Student: What surface of chorismate lyase from Streptomyces sp. NL15-2K does this minibinder cover?

Tutor: In the models, it covers a face made mostly of strands and their neighboring loops. Every structure and every effect on binding here is computed, not measured.

Student: The target sequence is MHSVKQSDSASRFVRLLTGFDGNVTNLLEQIVGAPIQVVDVRQHDIPLPAKSVLYDHGNRTALRRDAVLMSQTGLRLATARSHLALARLPPEVQGALRCGTQPIGRILTRHRLEVFREVVRCRLLAPTPGDADPPSHSDDDPVVERVSQVWRDERPVMEITELFTRICLGLL

The 68-residue binder starts as SEARRFIESLSEEELEIFNDMFSFNYPSVFGGPSREQLIRLAESDDDEISELFDENIRDFREYLRENR

Predicted structure:
């Protein structure tokens, strides 16, 4: 019975996220009923895999931005991993993104950047064979993956992967 | 396995680059898989994981070729 209830809740969350093309931080704030903190922000340039939607001959690197979305009480709700094709963005937006002090969604809104957002995939994650560690049963385990892309002028400018934790799912 | 030996051969600096590239297409927590987690994944029986390793090893070798 509990297993079925968790599966129904997880499936409902996946359906919600599949149809949601907005600000995930704001969504989580509505779910929690309180402000969400963006913490542990790390950024650096990386090489792009050849299969990346962002890859092309003139742009083989991206800015990788990792962040944790956390409740004010310390619940780790999600991680966000973003790859940014900065060269395809206006210089002022590039500068703001490199500063790394603001959520990506706010930067886009503040600069009124016209973009098309698309959810590419949203799915339940199977337990990862390499992550099992008895007796470790981390509430930080990712259980839902969402991948979205941001497009400008018919070229991809960002790809964002969000991993939602078991704790996050449990709040629904 | 060949993927396991490849992972074991990477310097810490090479591992960080490989992790960034591998994590692009593999769900993981912040910071990507550790060397130990990568080895466990490389030893799994999962065909999708095996294909990811083959692709990412190829991409990593091409990256090294192009940059040195």
């Amino acid at each position: 019975m509990h297993s079925v209830k968790q599966s129904d809740s997880a499936s409902r969350f996946v359906r919600l996220l599949t149809g949601f093309d907005g600000n995930v931080t704001n969504l989580l704030e509505q779910i929690v009923g309180a402000p969400i903190q963006v913490v542990d922000v790390r950024q650096h340039d990386i090489p792009l895999p050849a299969k990346s939607v962002l890859y092309d001959h003139g742009n083989r690197t991206a800015l990788r931005r990792d962040a944790v979305l956390m409740s004010q009480t310390g619940l780790r709700l999600a991680t966000a991993r973003s790859h940014l094709a900065l060269a395809r963005l206006p210089p002022e937006v590039q500068g703001a993104l490199r500063c790394g002090t603001q959520p990506i969604g706010r930067i886009l809104t503040r600069h009124r950047l016209e973009v098309f957002r698309e959810v590419v995939r949203c799915r339940l994650l199977a337990p990862t064979p390499g992550d099992a560690d008895p007796p470790s049963h981390s509430d930080d385990d990712p259980v839902v993956e969402r991948v979205s892309q941001v497009w400008r002028d018919e070229r991809p400018v960002m790809e964002i992967t969000e991993l939602f934790t078991r704790i996050c799912l449990g709040l629904l | 396995s060949e993927a396991r030996r490849f992972i074991e051969s990477l310097s810490e600096e090479e591992l960080e680059i490989f992790n960034d590239m591998f994590s692009f297409n593999y769900p993981s927590v912040f910071g990507g898989p550790s060397r130990e987690q990568l080895i466990r994944l490389a030893e799994s029986d999962d065909d999708e994981i095996s294909e990811l390793f083959d692709e990412n090893i190829r991409d990593f070798r091409e990256y090294l070729r192009e940059n040195r």

Tell me what F30Y does to affinity for the target.

Tutor: It leaves predicted affinity about unchanged. Position 30 is in a binder loop, and the mutation adds a hydroxyl to its ring. Neither version docks reliably, so there are no contacts to interpret. The starting design remains the baseline.

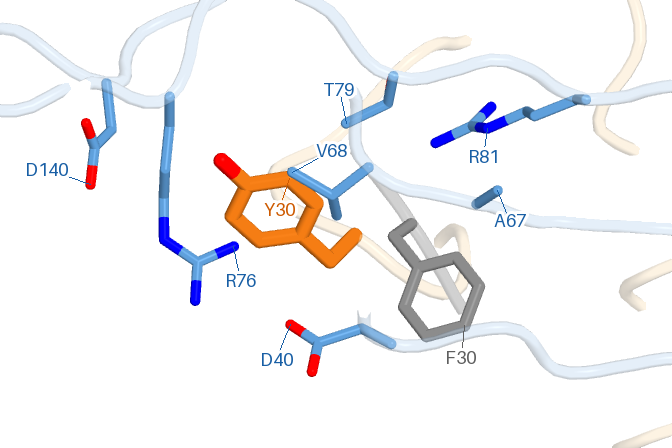
F30Y near target R76, T79 and R81, with the old side chain gray, the new one orange and target residues blue. These views use one predicted model apiece and draw its polar contacts as dashes; a bond that most other predictions lack is treated as absent in the text.

Student: Does E16R leave the binder binding better or worse than the baseline?

Tutor: Better, by prediction. The binder now settles into a pose, with R16 in helix 2 just grazing target H44. So light a contact hardly explains the gain, though the switch from negative to positive charge may matter. E16R joins the baseline.

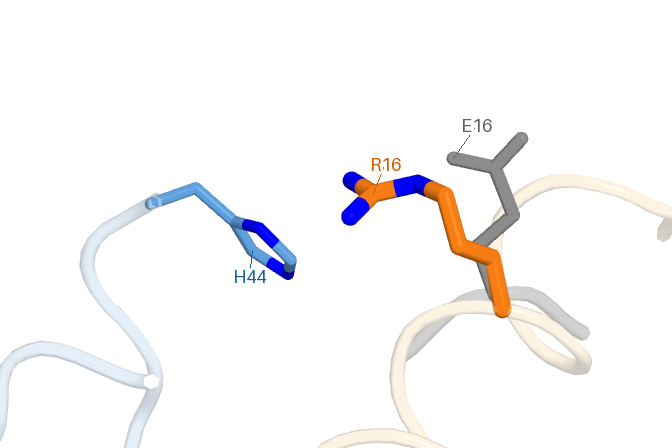
E16R beside target H44.

Student: Does the Y26Q variant retain, exceed or fall short of the baseline's binding?

Tutor: It falls far short in the prediction. Y26, in a binder loop, rests against target T128 and hydrogen-bonds to D131. With glutamine, the pose becomes uncertain. Glutamine can also hydrogen-bond, so the ring's shape and reach are probably what is missed. Y26 stays.

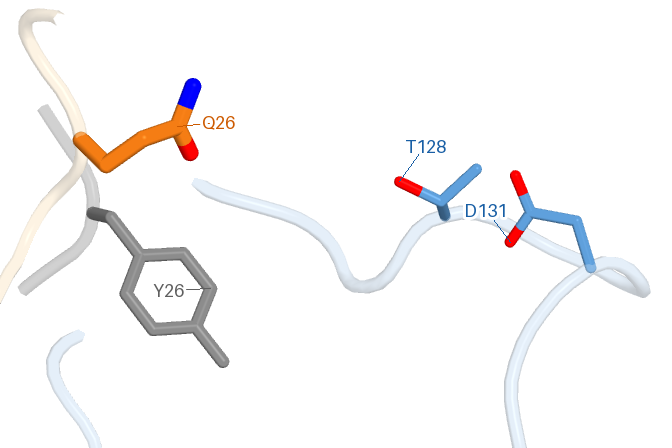
Y26Q with target T128 and D131.

Student: What does F30Q do to affinity?

Tutor: Predicted affinity is about the same. The binder's F30 lies against target R76, while glutamine finds no lasting partner. That ring contact seems dispensable in this baseline, but with nothing gained, F30 is kept.

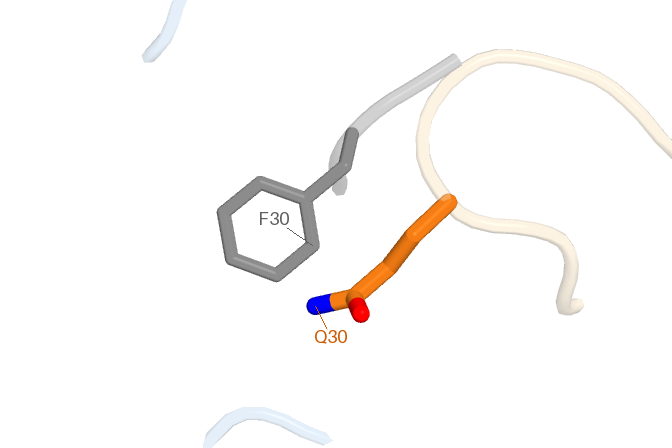
F30Q, with the old binder laid onto the new pose and no target residue close enough to draw.

Student: Is binding better or worse with Q37I?

Tutor: It is predicted to be worse. Q37, in binder helix 3, has no persistent contact with the target, yet isoleucine leaves the docking unresolved. The contacts do not explain this; perhaps a branched, hydrophobic side chain suits the helix less well. Q37 stays.

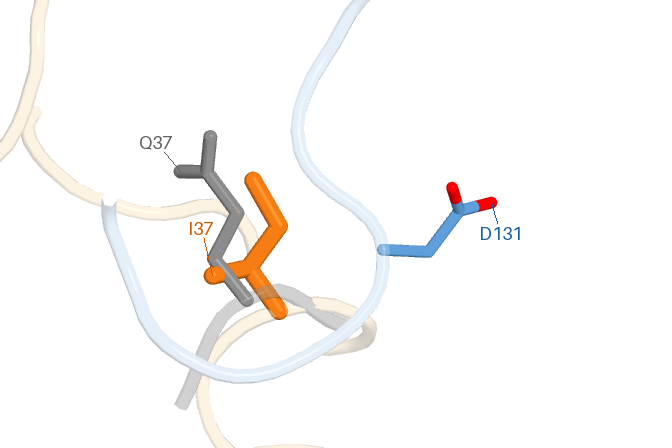
Q37I near target D131.

Student: How does the G32D variant measure up to the baseline?

Tutor: It far exceeds it in predicted binding. The binder's loop glycine only brushes target R81, whereas aspartate forms salt bridges with both R64 and R81. Binder D20 also trades a backbone hydrogen bond with R64 for a salt bridge. Matching these arginines with negative charge is the likely source of the gain, and G32D is carried forward.

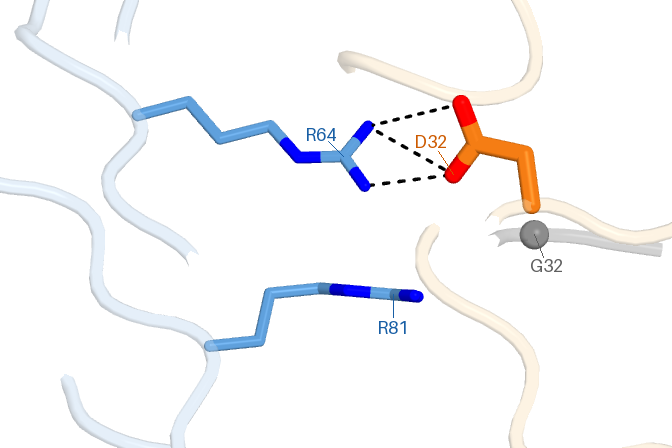
G32D with target R64 and R81.

Student: Tell me what D20E+V29A does to affinity.

Tutor: It sharply lowers predicted affinity. In binder helix 2, E20 keeps the aspartate's contacts with target H44 and I46, but the salt bridge to R64 gives way to a backbone hydrogen bond. In the loop, V29 skims target L163, while alanine skims T79 and P142. Binder E66 gains a salt bridge to target R60. The longer acid may fit R64 poorly, but the two effects cannot be separated. Neither mutation is kept.

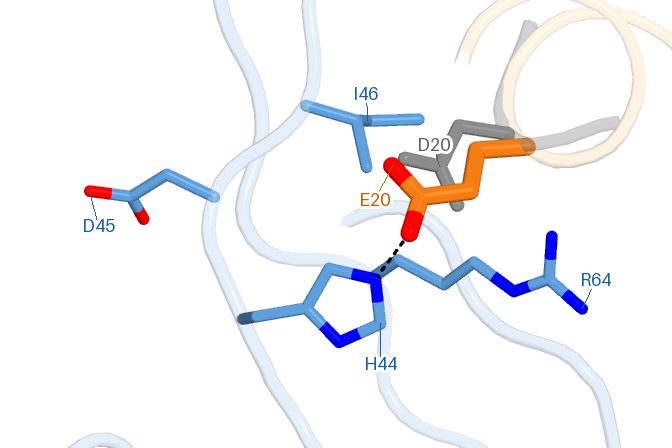
D20E with target H44, I46 and R64.

Student: With F24V, does the binder hold the target better or worse than the baseline?

Tutor: Better, the models say. Phenylalanine in binder helix 2 hardly reaches target R81, while valine nestles against P49, S52 and H83. Binder P27 now meets target T161, and binder D59 meets target P49 and hydrogen-bonds to the A50 backbone, although binder F22 leaves P49. The smaller side chain seems to let the surfaces fit more closely. F24V enters the baseline.

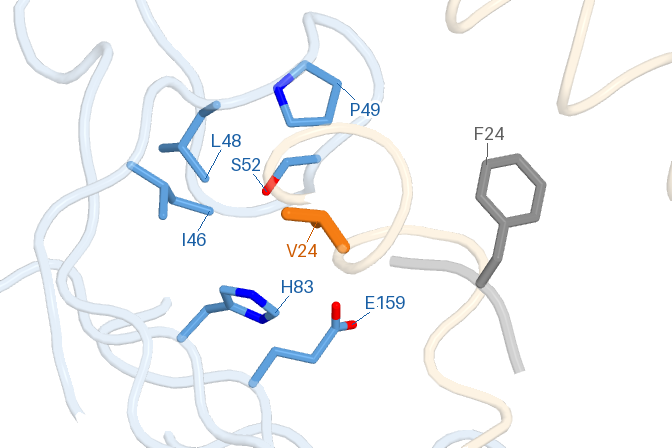
F24V with target P49, S52 and H83, the old binder laid onto the new pose.

Student: Does V29I+Q37N retain, exceed or fall short of that binding?

Tutor: It roughly retains it, as computed. The binder's V29 lightly touches target R81 and L163; I29 makes a backbone hydrogen bond with R81. N37 grazes target G130, where glutamine had no partner. Elsewhere, binder S23 gains a hydrogen bond to target H83, while binder D32 loses its salt bridge to R81. These and other shifts may cancel, and the baseline stands.

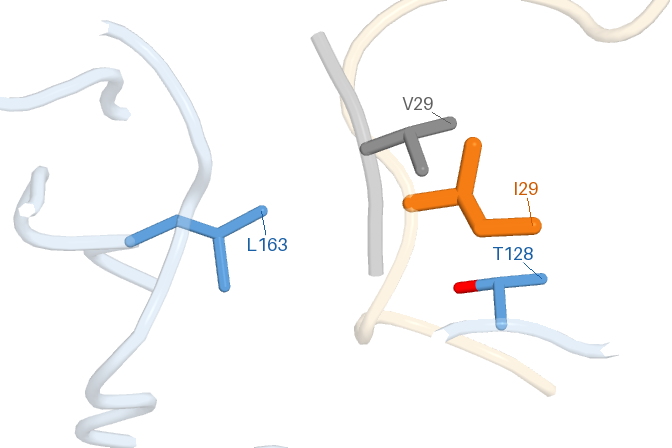
V29I near target T128 and L163.

Student: What happens to affinity with D32E+L41I?

Tutor: Predicted affinity drops. Binder E32 still pairs with target R64, but loses R81 and comes close to the like charge of target D66. In binder helix 3, L41 sits against target T128, whereas isoleucine only grazes P129. Binder I49 loses its contact with P129 too. Repulsion, looser packing or both could be responsible, and neither mutation is kept.

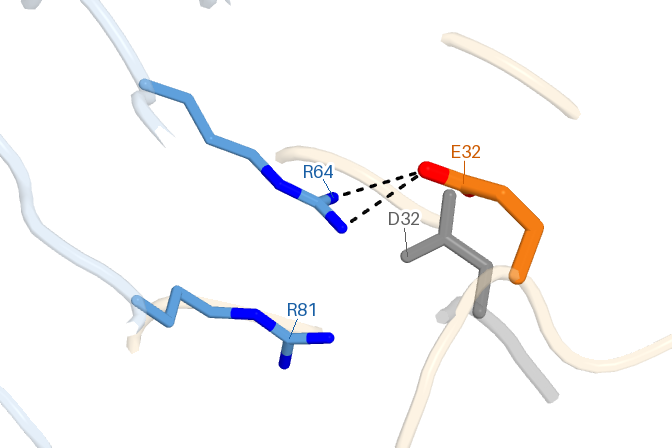
D32E with target R64 and R81.

Student: Is V24F+I49V better or worse than the baseline?

Tutor: Worse, by prediction. The restored phenylalanine lies against target R81, H83 and T161, giving up valine's contacts with P49 and S52. The contacts of binder P27 with T161 and binder D59 with P49 also go. In binder helix 4, shortening I49 to valine loses target P129. This fits the earlier preference for valine at 24, though I49V may share the cost. V24 and I49 stay.

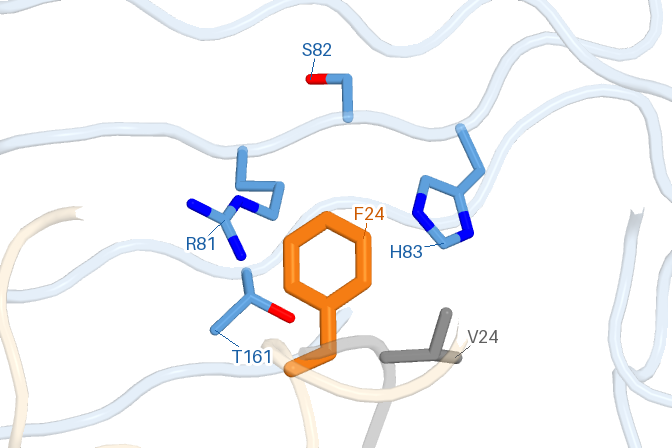
V24F with target R81, H83 and T161, the old binder laid onto the new pose.

Student: Where does the R40K variant stand against the baseline?

Tutor: It about matches it in predicted binding. R40, in binder helix 3, leans on target G130. Lysine keeps the charge but not that contact, and binder S44 slips off target P129. These contacts appear to contribute little, and R40 remains.

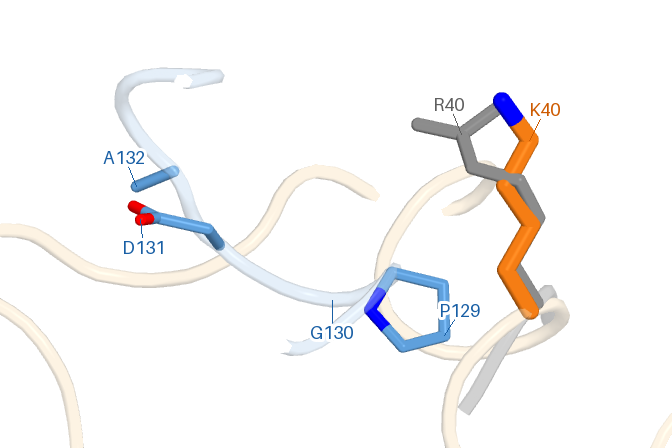
R40K beside target P129, G130, D131 and A132.

Student: Tell me what D59K does to affinity.

Tutor: It lowers predicted affinity a great deal. D59, in binder helix 4, sits against target P49 and accepts a hydrogen bond from the A50 backbone. Lysine's side chain cannot accept that bond, loses both contacts, and may be repelled by nearby target K51. Farther away, binder D32 loses target R81, and binder S44 and I49 lose target P129, suggesting a wider shift. D59 stays.

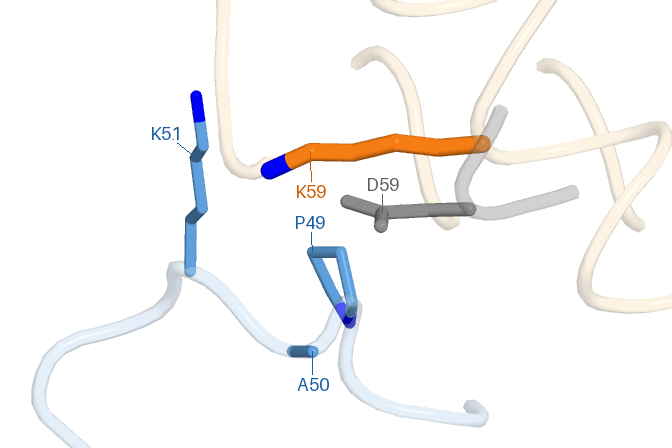
D59K with target P49, A50 and K51.

Student: Does the N25M+F53M variant bind the target better or worse than the baseline?

Tutor: Better, in the prediction. At the end of binder helix 2, N25 only skims target P49 and K51. Methionine settles against both, plausibly because its flexible, nonpolar chain suits the proline ring and lysine's hydrocarbon stem. Position 53, in helix 4, makes no lasting target contact either way. Binder S23 and S28 gain hydrogen bonds to target H83 and R123, respectively, while binder D32 loses R81. M25 offers the more visible explanation, but neither mutation is tested alone. Both are carried forward.

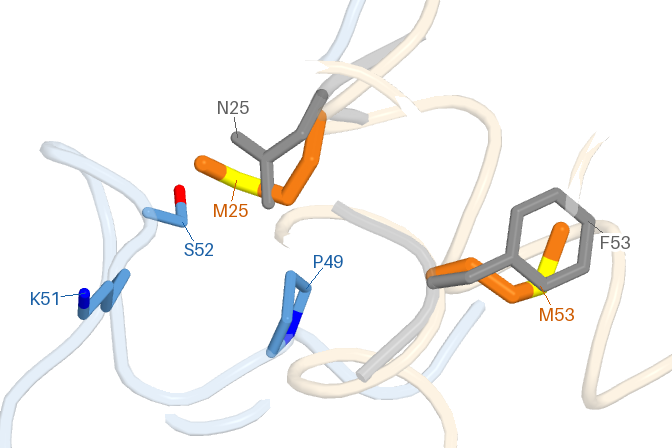
N25M+F53M, with target P49, K51 and S52.

Student: Does V29L retain, exceed or fall short of the baseline's binding?

Tutor: It is expected to retain it. Valine in the binder loop brushes target R81, T128 and L163. Leucine makes firmer contact with T128, and binder D32 regains its salt bridge to R81. Neither brings a clear benefit, so V29 stays.

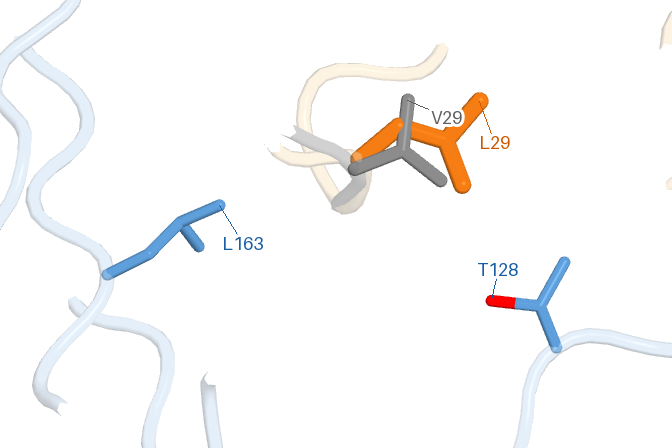
V29L with target T128 and L163.

Student: What does D46S do to affinity?

Tutor: It leaves predicted affinity essentially unchanged. Neither aspartate nor serine at this binder loop position holds on to the target. Binder S28 loses its hydrogen bond to target R123 without evident cost. D46 is kept.

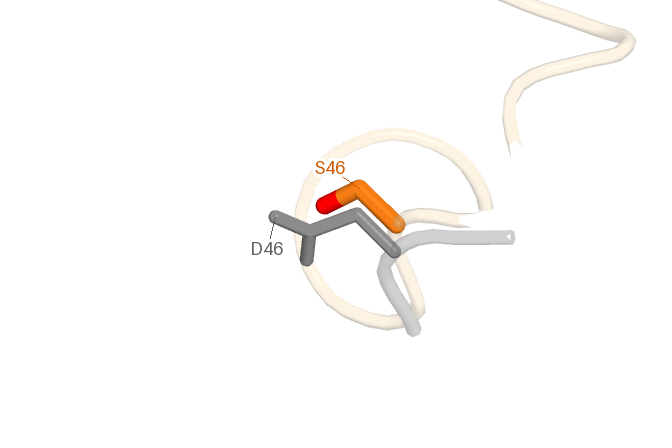
D46S, with no target residue close enough to draw.

Student: Which design comes out best overall?

Tutor: The one carrying E16R+F24V+N25M+G32D+F53M. It is predicted to bind far better than the start, with a confidently modelled interface. Its sequence is SEARRFIESLSEEELRIFNDMFSVMYPSVFGDPSREQLIRLAESDDDEISELMDENIRDFREYLRENR

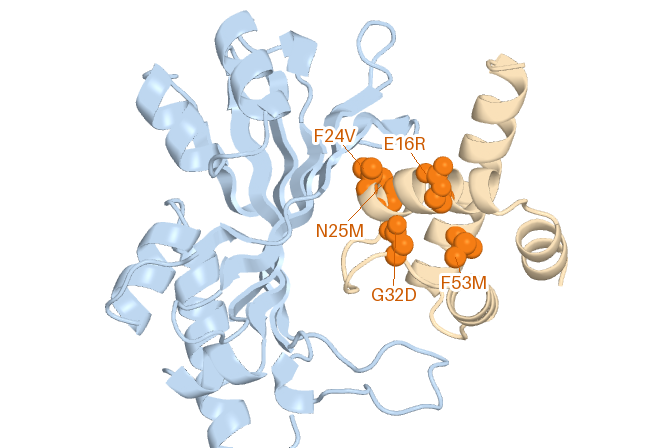
The final complex, with the target pale blue, the binder pale orange and side chains that differ from the start as orange spheres.

Student: What does this target want from a binder?

Tutor: The predictions favor short acidic side chains facing target R64, supplied by binder D32 and D20. The further salt bridge from D32 to R81 comes and goes, and seems less essential.

They also favor close nonpolar packing along the target's P47 to K51 stretch, from binder I17, M21, a compact V24, M25 and Y63. There, binder D59 provides an acceptor for the A50 backbone, and binder E55 pairs with target K51. Around these, binder S23 and S28 hydrogen-bond to the target's strands, while L41 and I49 cover target P129.

The models support keeping R16 and Y26, although neither is among the final interface's main contacts. They tolerate isoleucine or leucine at binder position 29, and the substitutions tried at 30, 40 and 46. They disfavor lysine at 59, glutamine at 26, isoleucine at 37 and phenylalanine at 24. Lengthening either R64-facing aspartate to glutamate also looks risky, though each is tested only alongside another mutation.